# Minibinder mutations against a YceI-like protein

The target is a lipid/polyisoprenoid-binding YceI-like domain-containing protein from Actinomycetes.

Target sequence: MGTTAAVAPGLTAGTWNIDPSHSEVTFAIRHLMTKVRGSFTEFSGAFQIADELADSTATVEIQMASIDTRNADRDKHVRTADVLDVDNHPTMTFVSTGVRSEGGDHYLDGDLTIRGVSRPVSLAVEFNGVGDDPWGGFRAGFTATAEINRKDWGIEFNVPLGGDKALLGDKVAIQLEIQAVRA

Starting binder: SNFNPDEKEELADARETYKNYKEYKKGIKKQVKVAKDKPYAESNLKDFDEQLEAKKSKLTPKVLAQVEAEN

A model of the two together, with the target as the first chain:
């Protein structure tokens, strides 16, 4: 792992604030025979970028009531105590614990808290570059992915459908498209 | 009927899809009958029917006709 300048040219040391209007927090899970993709539309967060990339940190907070799977009956059900219990657990949080590089690939490790349960996860992160924006700001772009098993957070709702079939899969694919603005 | 190798592979995939569809639909229909949250349960049946129609729309007409005749 090298300096941040060597790995991510233009990603200067300091605070970078996530721009939620130019970012997407998405996930996918098997529903019946295909995948359903959803998003969370309200979130905030920041990166603390260090001269050494490995010393950098990130925090994110997601408003759980903002879930959108494009199906109102499903979204209502997912907000209940059977699934995400958003009234008692209004936020999901990610707090980084480290940055790793392995053969040119970069990982952001951290504790993901869903429904009051924290588990370690690793995000595979791709730096997409930096640039000036039309409003005098300076932006960085990232793509991040992970796969989690929702049962690790105790989120076990399912409907047995006979035989070895159930309504939902266990694995959740996470995909983040992030723009952040230098403070 | 005369099916080339690509059509035979598509037909095999379609047959497996229809087998899975029948078993899933049986389970969903049972769930709708006993569910406390009927709107949610009925939305799952609707989603399932839409998923099947989407899969059928990607089949060639020749393969679709064959698998429909078998089911």
């Amino acid at each position: 792992m090298g300096t941040t300048a060597a790995v991510a040219p233009g990603l200067t040391a300091g605070t970078w604030n996530i721009d939620p209007s130019h970012s997407e927090v998405t996930f996918a899970i098997r529903h019946l025979m295909t995948k359903v993709r959803g998003s969370f539309t309200e979130f905030s967060g920041a990166f603390q970028i260090a001269d050494e990339l490995a010393d950098s940190t990130a925090t994110v907070e997601i408003q759980m009531a903002s879930i959108d799977t494009r199906n109102a009956d499903r979204d209502k059900h997912v907000r209940t105590a059977d699934v995400l219990d958003v009234d008692n657990h209004p936020t999901m949080t990610f707090v980084s614990t480290g940055v790793r590089s392995e053969g040119g690939d970069h990982y952001l490790d951290g504790d993901l808290t869903i429904r009051g349960v924290s588990r370690p996860v690793s995000l595979a992160v791709e730096f997409n570059g930096v640039g000036d924006d039309p409003w005098g700001g300076f932006r960085a772009g990232f793509t991040a992915t992970a796969e989690i098993n929702r049962k690790d957070w105790g989120i076990e709702f399912n409907v047995p459908l006979g035989g070895d079939k159930a309504l939902l899969g266990d694995k959740v694919a996470i995909q983040l498209e992030i723009q952040a603005v230098r403070a | 009927s005369n099916f080339n190798p690509d059509e035979k592979e598509e037909l095999a995939d379609a047959r497996e899809t229809y087998k899975n569809y029948k078993e899933y639909k049986k389970g969903i229909k049972k769930q709708v009958k006993v569910a406390k949250d009927k709107p949610y349960a009925e939305s799952n049946l609707k989603d399932f029917d839409e998923q099947l129609e989407a899969k059928k729309s990607k089949l060639t007409p020749k393969v679709l006709a064959q698998v429909e005749a078998e089911n």

Every structure and effect described here is a computed prediction, unconfirmed by experiment.

## The polar side chains of helix 2

Q: The starting binder is the first template, the best design so far against which a round is judged. What does N44->Y do in its helix 2?

A: It is predicted to destabilize the complex. Binder N44 hydrogen-bonds to target H31 and rests against target L167. The variant cannot be placed reliably, so crowding by the larger ring is only an inference.

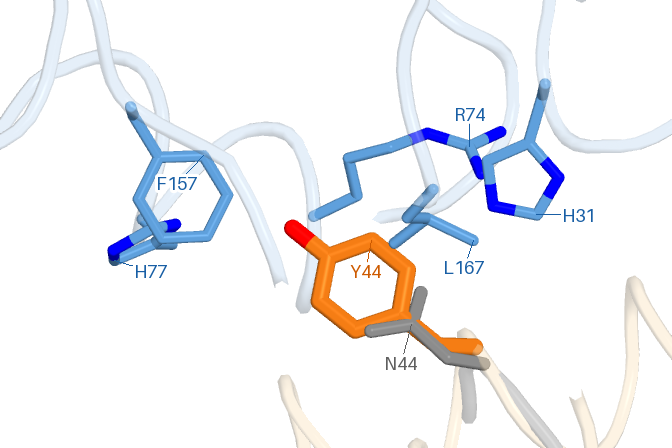
N44->Y near target H31, R74 and L167, with the old side chain gray, the new one orange and target residues blue. Here and below, any dashes link polar atoms that lie close in one sampled model; the description keeps to bonds found in a majority of the models.

Q: Farther along helix 2, what follows from Q51->T?

A: Destabilization is predicted. Binder Q51 hydrogen-bonds to the backbone of target H31, M33 and T34, and also to the T34 side chain. Threonine, whose placement is uncertain, is probably too short to span this network.

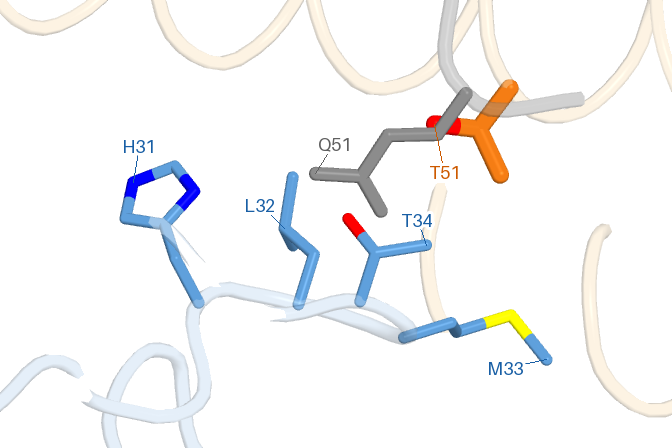
Q51->T beside target H31, L32, M33 and T34.

Q: How does Q51->Y fare at the same site?

A: It is predicted to destabilize the complex greatly, leaving no dependable binding geometry. Tyrosine has length but, like threonine, lacks the amide, which suggests that glutamine's particular arrangement of donor and acceptor matters.

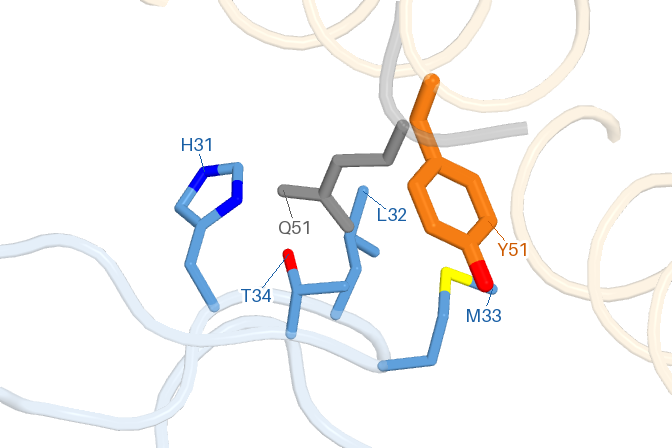
Q51->Y with the target stretch from H31 to T34.

Q: What happens with N44->D?

A: A large destabilization is expected, and the new contacts are unresolved. Aspartate keeps asparagine's size but trades a hydrogen-bond donor for a charge. Together with the tyrosine result, this suggests that a small neutral amide suits the space by target H31 and L167.

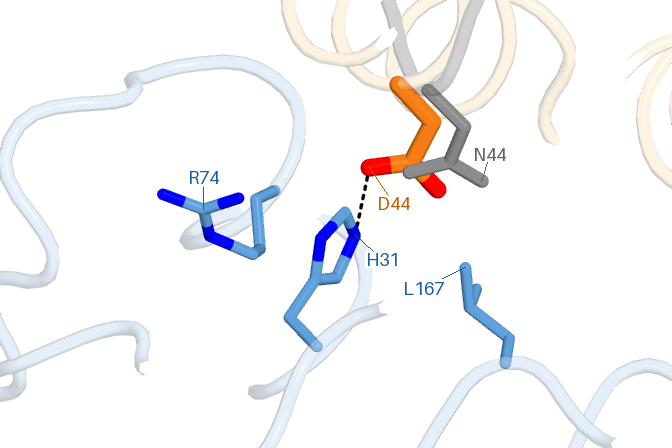
N44->D among target H31, R74 and L167.

## Both helices and the target's loops

Q: In helix 1, what is the effect of Y24->M?

A: The mutation is predicted to stabilize the complex and enters the template. Binder Y24 hydrogen-bonds to target R30 and lies against L32, M33, L161 and K165. Methionine retains only the L32, M33 and K165 contacts, while binder Q51 gains one with target L32. A flexible nonpolar chain may fit this greasy patch well enough to outweigh the lost bond.

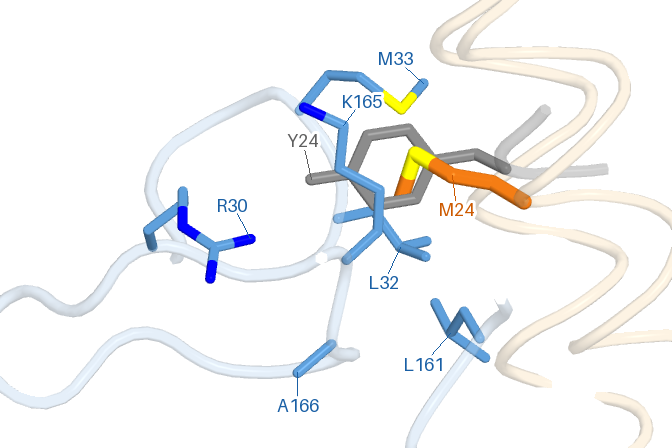
Y24->M with target R30, L32, M33, L161 and K165.

Q: How does the complex respond to P39->H, early in helix 2?

A: It is predicted to be strongly destabilized. Binder P39 only grazes target D73, and the histidine variant has no trustworthy placement. So faint a contact does not explain the loss.

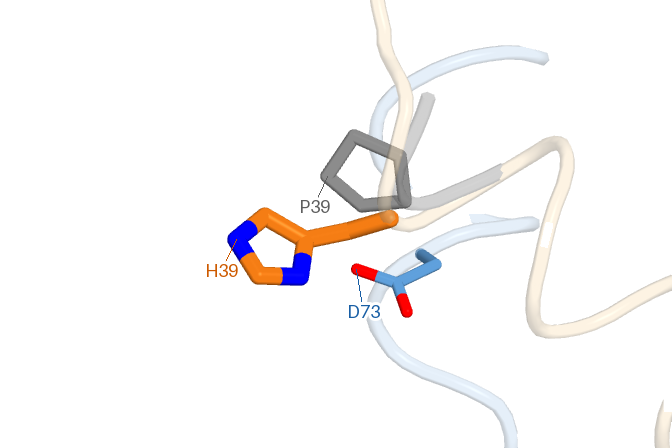
P39->H next to target D73.

Q: What does L52->P do later in that helix?

A: The prediction is a much less stable complex, with no clear docking arrangement. Binder L52 makes no consistent contact with the target, so the cause is probably structural: proline lacks a backbone NH and could distort the helix beside binder Q51.

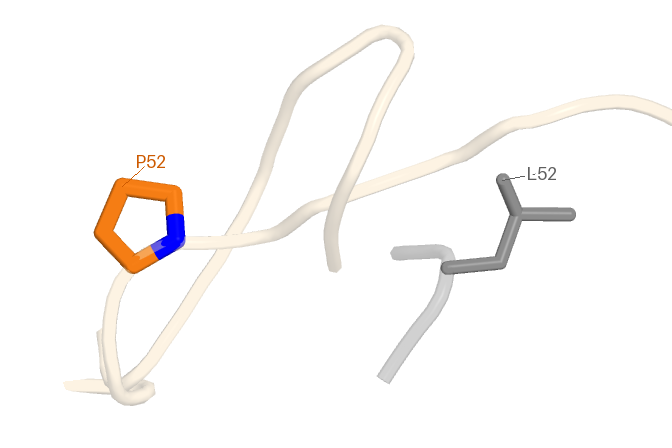
L52->P overlaid on the template's pose, with no target residue near enough to show.

Q: Back in helix 1, what comes of N20->Q?

A: Predicted stability is about the same, and the template keeps N20. Both neutral amides lean on target K165, so the extra length appears to add nothing.

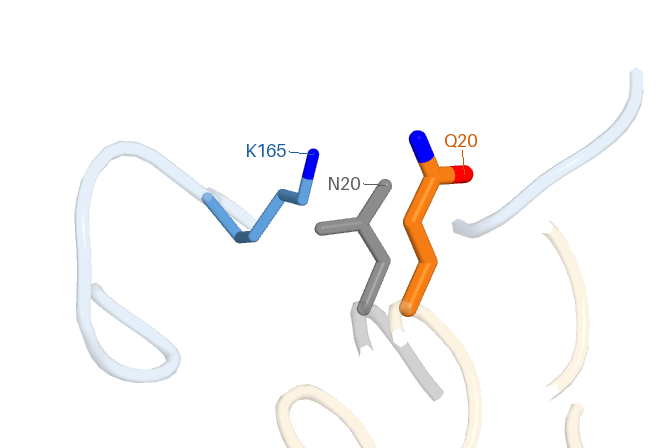
N20->Q beside target K165.

Q: What is the result of D47->Y, midway along helix 2?

A: This round is predicted to destabilize the complex severely. Binder D47 sits against target H31 and forms a salt bridge with target R74. Tyrosine's position is uncertain, but a neutral ring cannot supply that charge pair, which likely contributes to the loss.

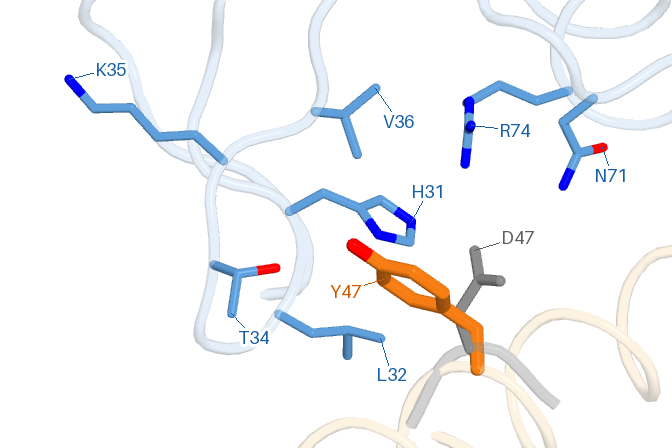
D47->Y superimposed on the template's pose, near target H31, T34, N71 and R74.

Q: What happens when N20->D in helix 1 and F48->L in helix 2 come together?

A: They are predicted to stabilize the complex greatly, and both join the template. Binder D20 keeps its contact with target K165 and adds a salt bridge to it. Where binder F48 merely brushes target L32, L48 settles against both L32 and M33. Binder M24 also gains contact with target L161, and binder K55 with target M33. Charge pairing and closer packing may both help, but neither mutation can be credited alone.

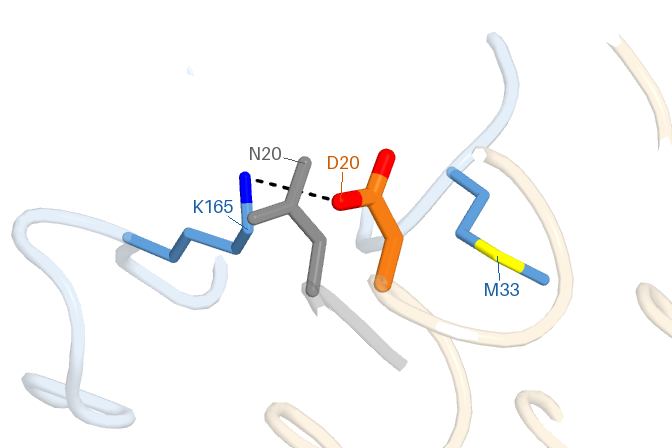
N20->D with target M33 and K165.

Q: Late in helix 1, how does the binder mutation Q31->Y fare?

A: A more stable complex is predicted, so Y31 is carried forward. Old and new side chains both touch target V159. A ring plausibly covers this nonpolar residue better than an amide does.

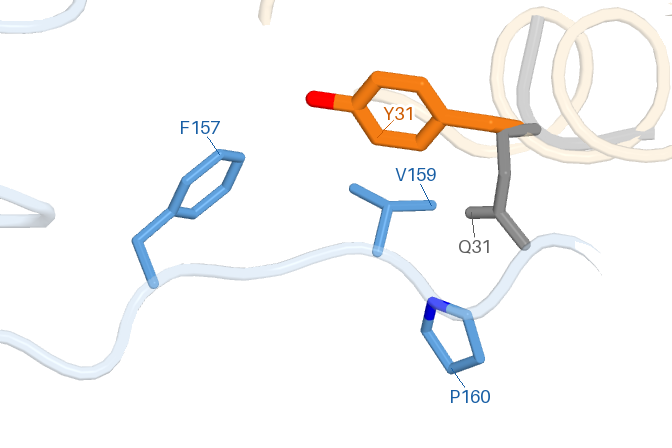
Q31->Y near target F157, V159 and P160.

Q: One turn earlier, what does I28->L change?

A: The modelled stability is essentially unchanged, and I28 stays. Either isomer meets target L32 and L161. Binder D20 loses its packing against target K165, and binder Q51 a hydrogen bond to target T34, without evident net cost.

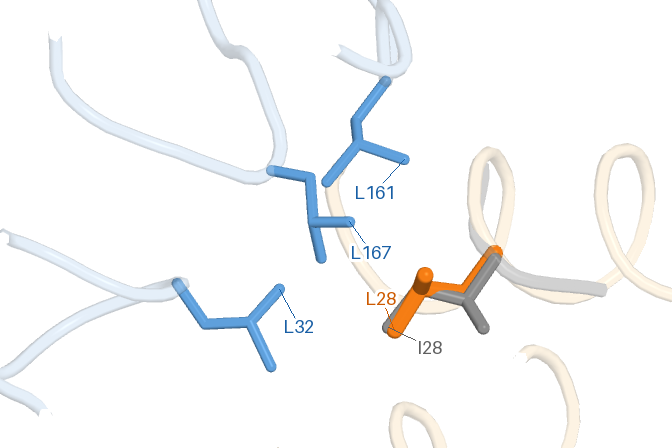
I28->L among target L32, L161 and L167.

Q: Returning to helix 2, what follows from P39->A?

A: Alanine is predicted to destabilize the complex sharply and yields no reliable bound arrangement. Since both alanine and histidine fare badly, bulk near target D73 is an unlikely explanation. Proline may instead help shape the start of this helix.

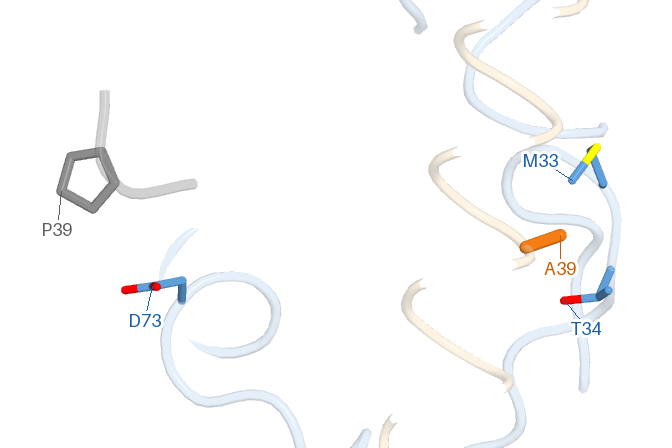
P39->A laid over the template's pose, with target M33, T34 and D73.

Q: What is the effect of I28->K in helix 1?

A: Heavy destabilization is predicted. Lysine's contacts cannot be established, but it would bring a charge to where isoleucine meets target L32 and L161. As leucine is tolerated, the site seems to need a nonpolar side chain.

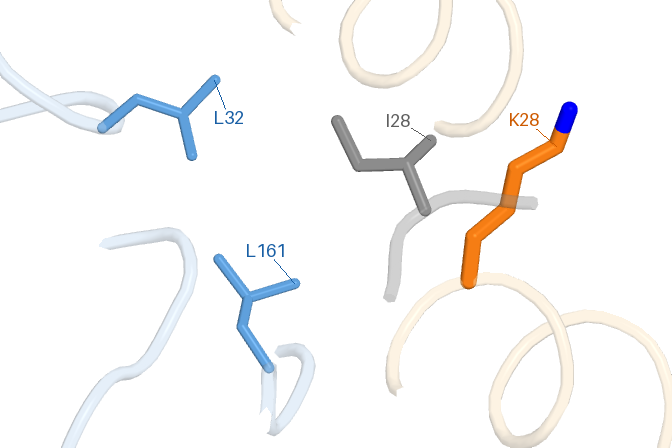
I28->K beside target L32 and L161.

## Around target D73 and G162

Q: How does P39->K fare in helix 2?

A: It is predicted to leave stability about level, so the template retains P39. Lysine turns proline's glancing contact with target D73 into packing and a salt bridge. That pairing may offset the cost of removing proline, as alanine and a mostly neutral histidine could not.

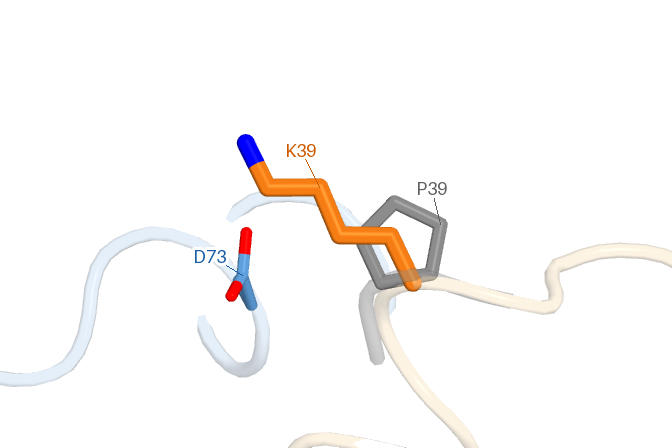
P39->K next to target D73.

Q: At the neighboring binder position, what does Y40->F do?

A: The predicted effect is neutral, and Y40 remains. Both rings lie against target R74, H77, F157 and L167, suggesting that the hydroxyl contributes little.

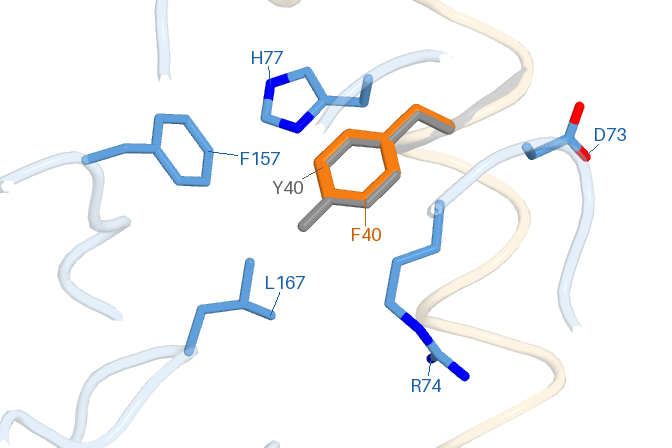
Y40->F with target R74, H77, F157 and L167.

Q: What comes of E23->K in helix 1?

A: No appreciable change in stability is expected, and E23 is kept. Glutamate touches target G162 and hydrogen-bonds to the backbone of G163. Lysine keeps only the G162 contact, and binder D20 loses its packing against target K165. Neither the sign of the charge nor that hydrogen bond appears decisive.

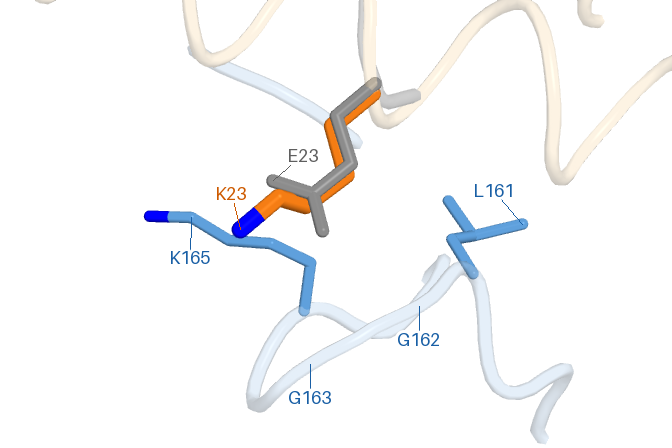
E23->K near target L161, G162, G163 and K165.

## The whole interface

The best design carries N20->D, Y24->M, Q31->Y and F48->L. Its complex is confidently modelled and predicted to be far more stable than the starting one.

Final binder: SNFNPDEKEELADARETYKDYKEMKKGIKKYVKVAKDKPYAESNLKDLDEQLEAKKSKLTPKVLAQVEAEN

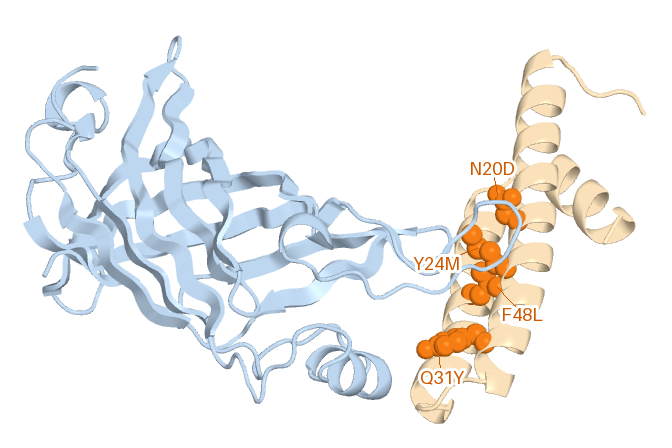
The final complex, with the target pale blue, the binder pale orange and side chains that differ from the start as orange spheres.

The predictions favor nonpolar side chains against the target's loops. Binder M24, isoleucine or leucine at 28, and L48 together cover target L32, M33 and L161, while binder Y31 meets target V159. An aromatic ring at binder position 40, with or without its hydroxyl, suits target R74, H77, F157 and L167.

They also favor specific polar partners: the amides of binder N44 and Q51 along target H31 to T34, and binder D47 opposite target R74. Binder D20 opposite target K165 fits this pattern, though D20 and L48 are supported only as a pair. Binder position 39 accepts proline or lysine, and position 23 tolerates either glutamate or lysine.

On the binder, the predictions argue against lysine at 28, histidine or alanine at 39, aspartate at 44, threonine at 51, tyrosine at 44, 47 or 51, and proline within helix 2 at 52.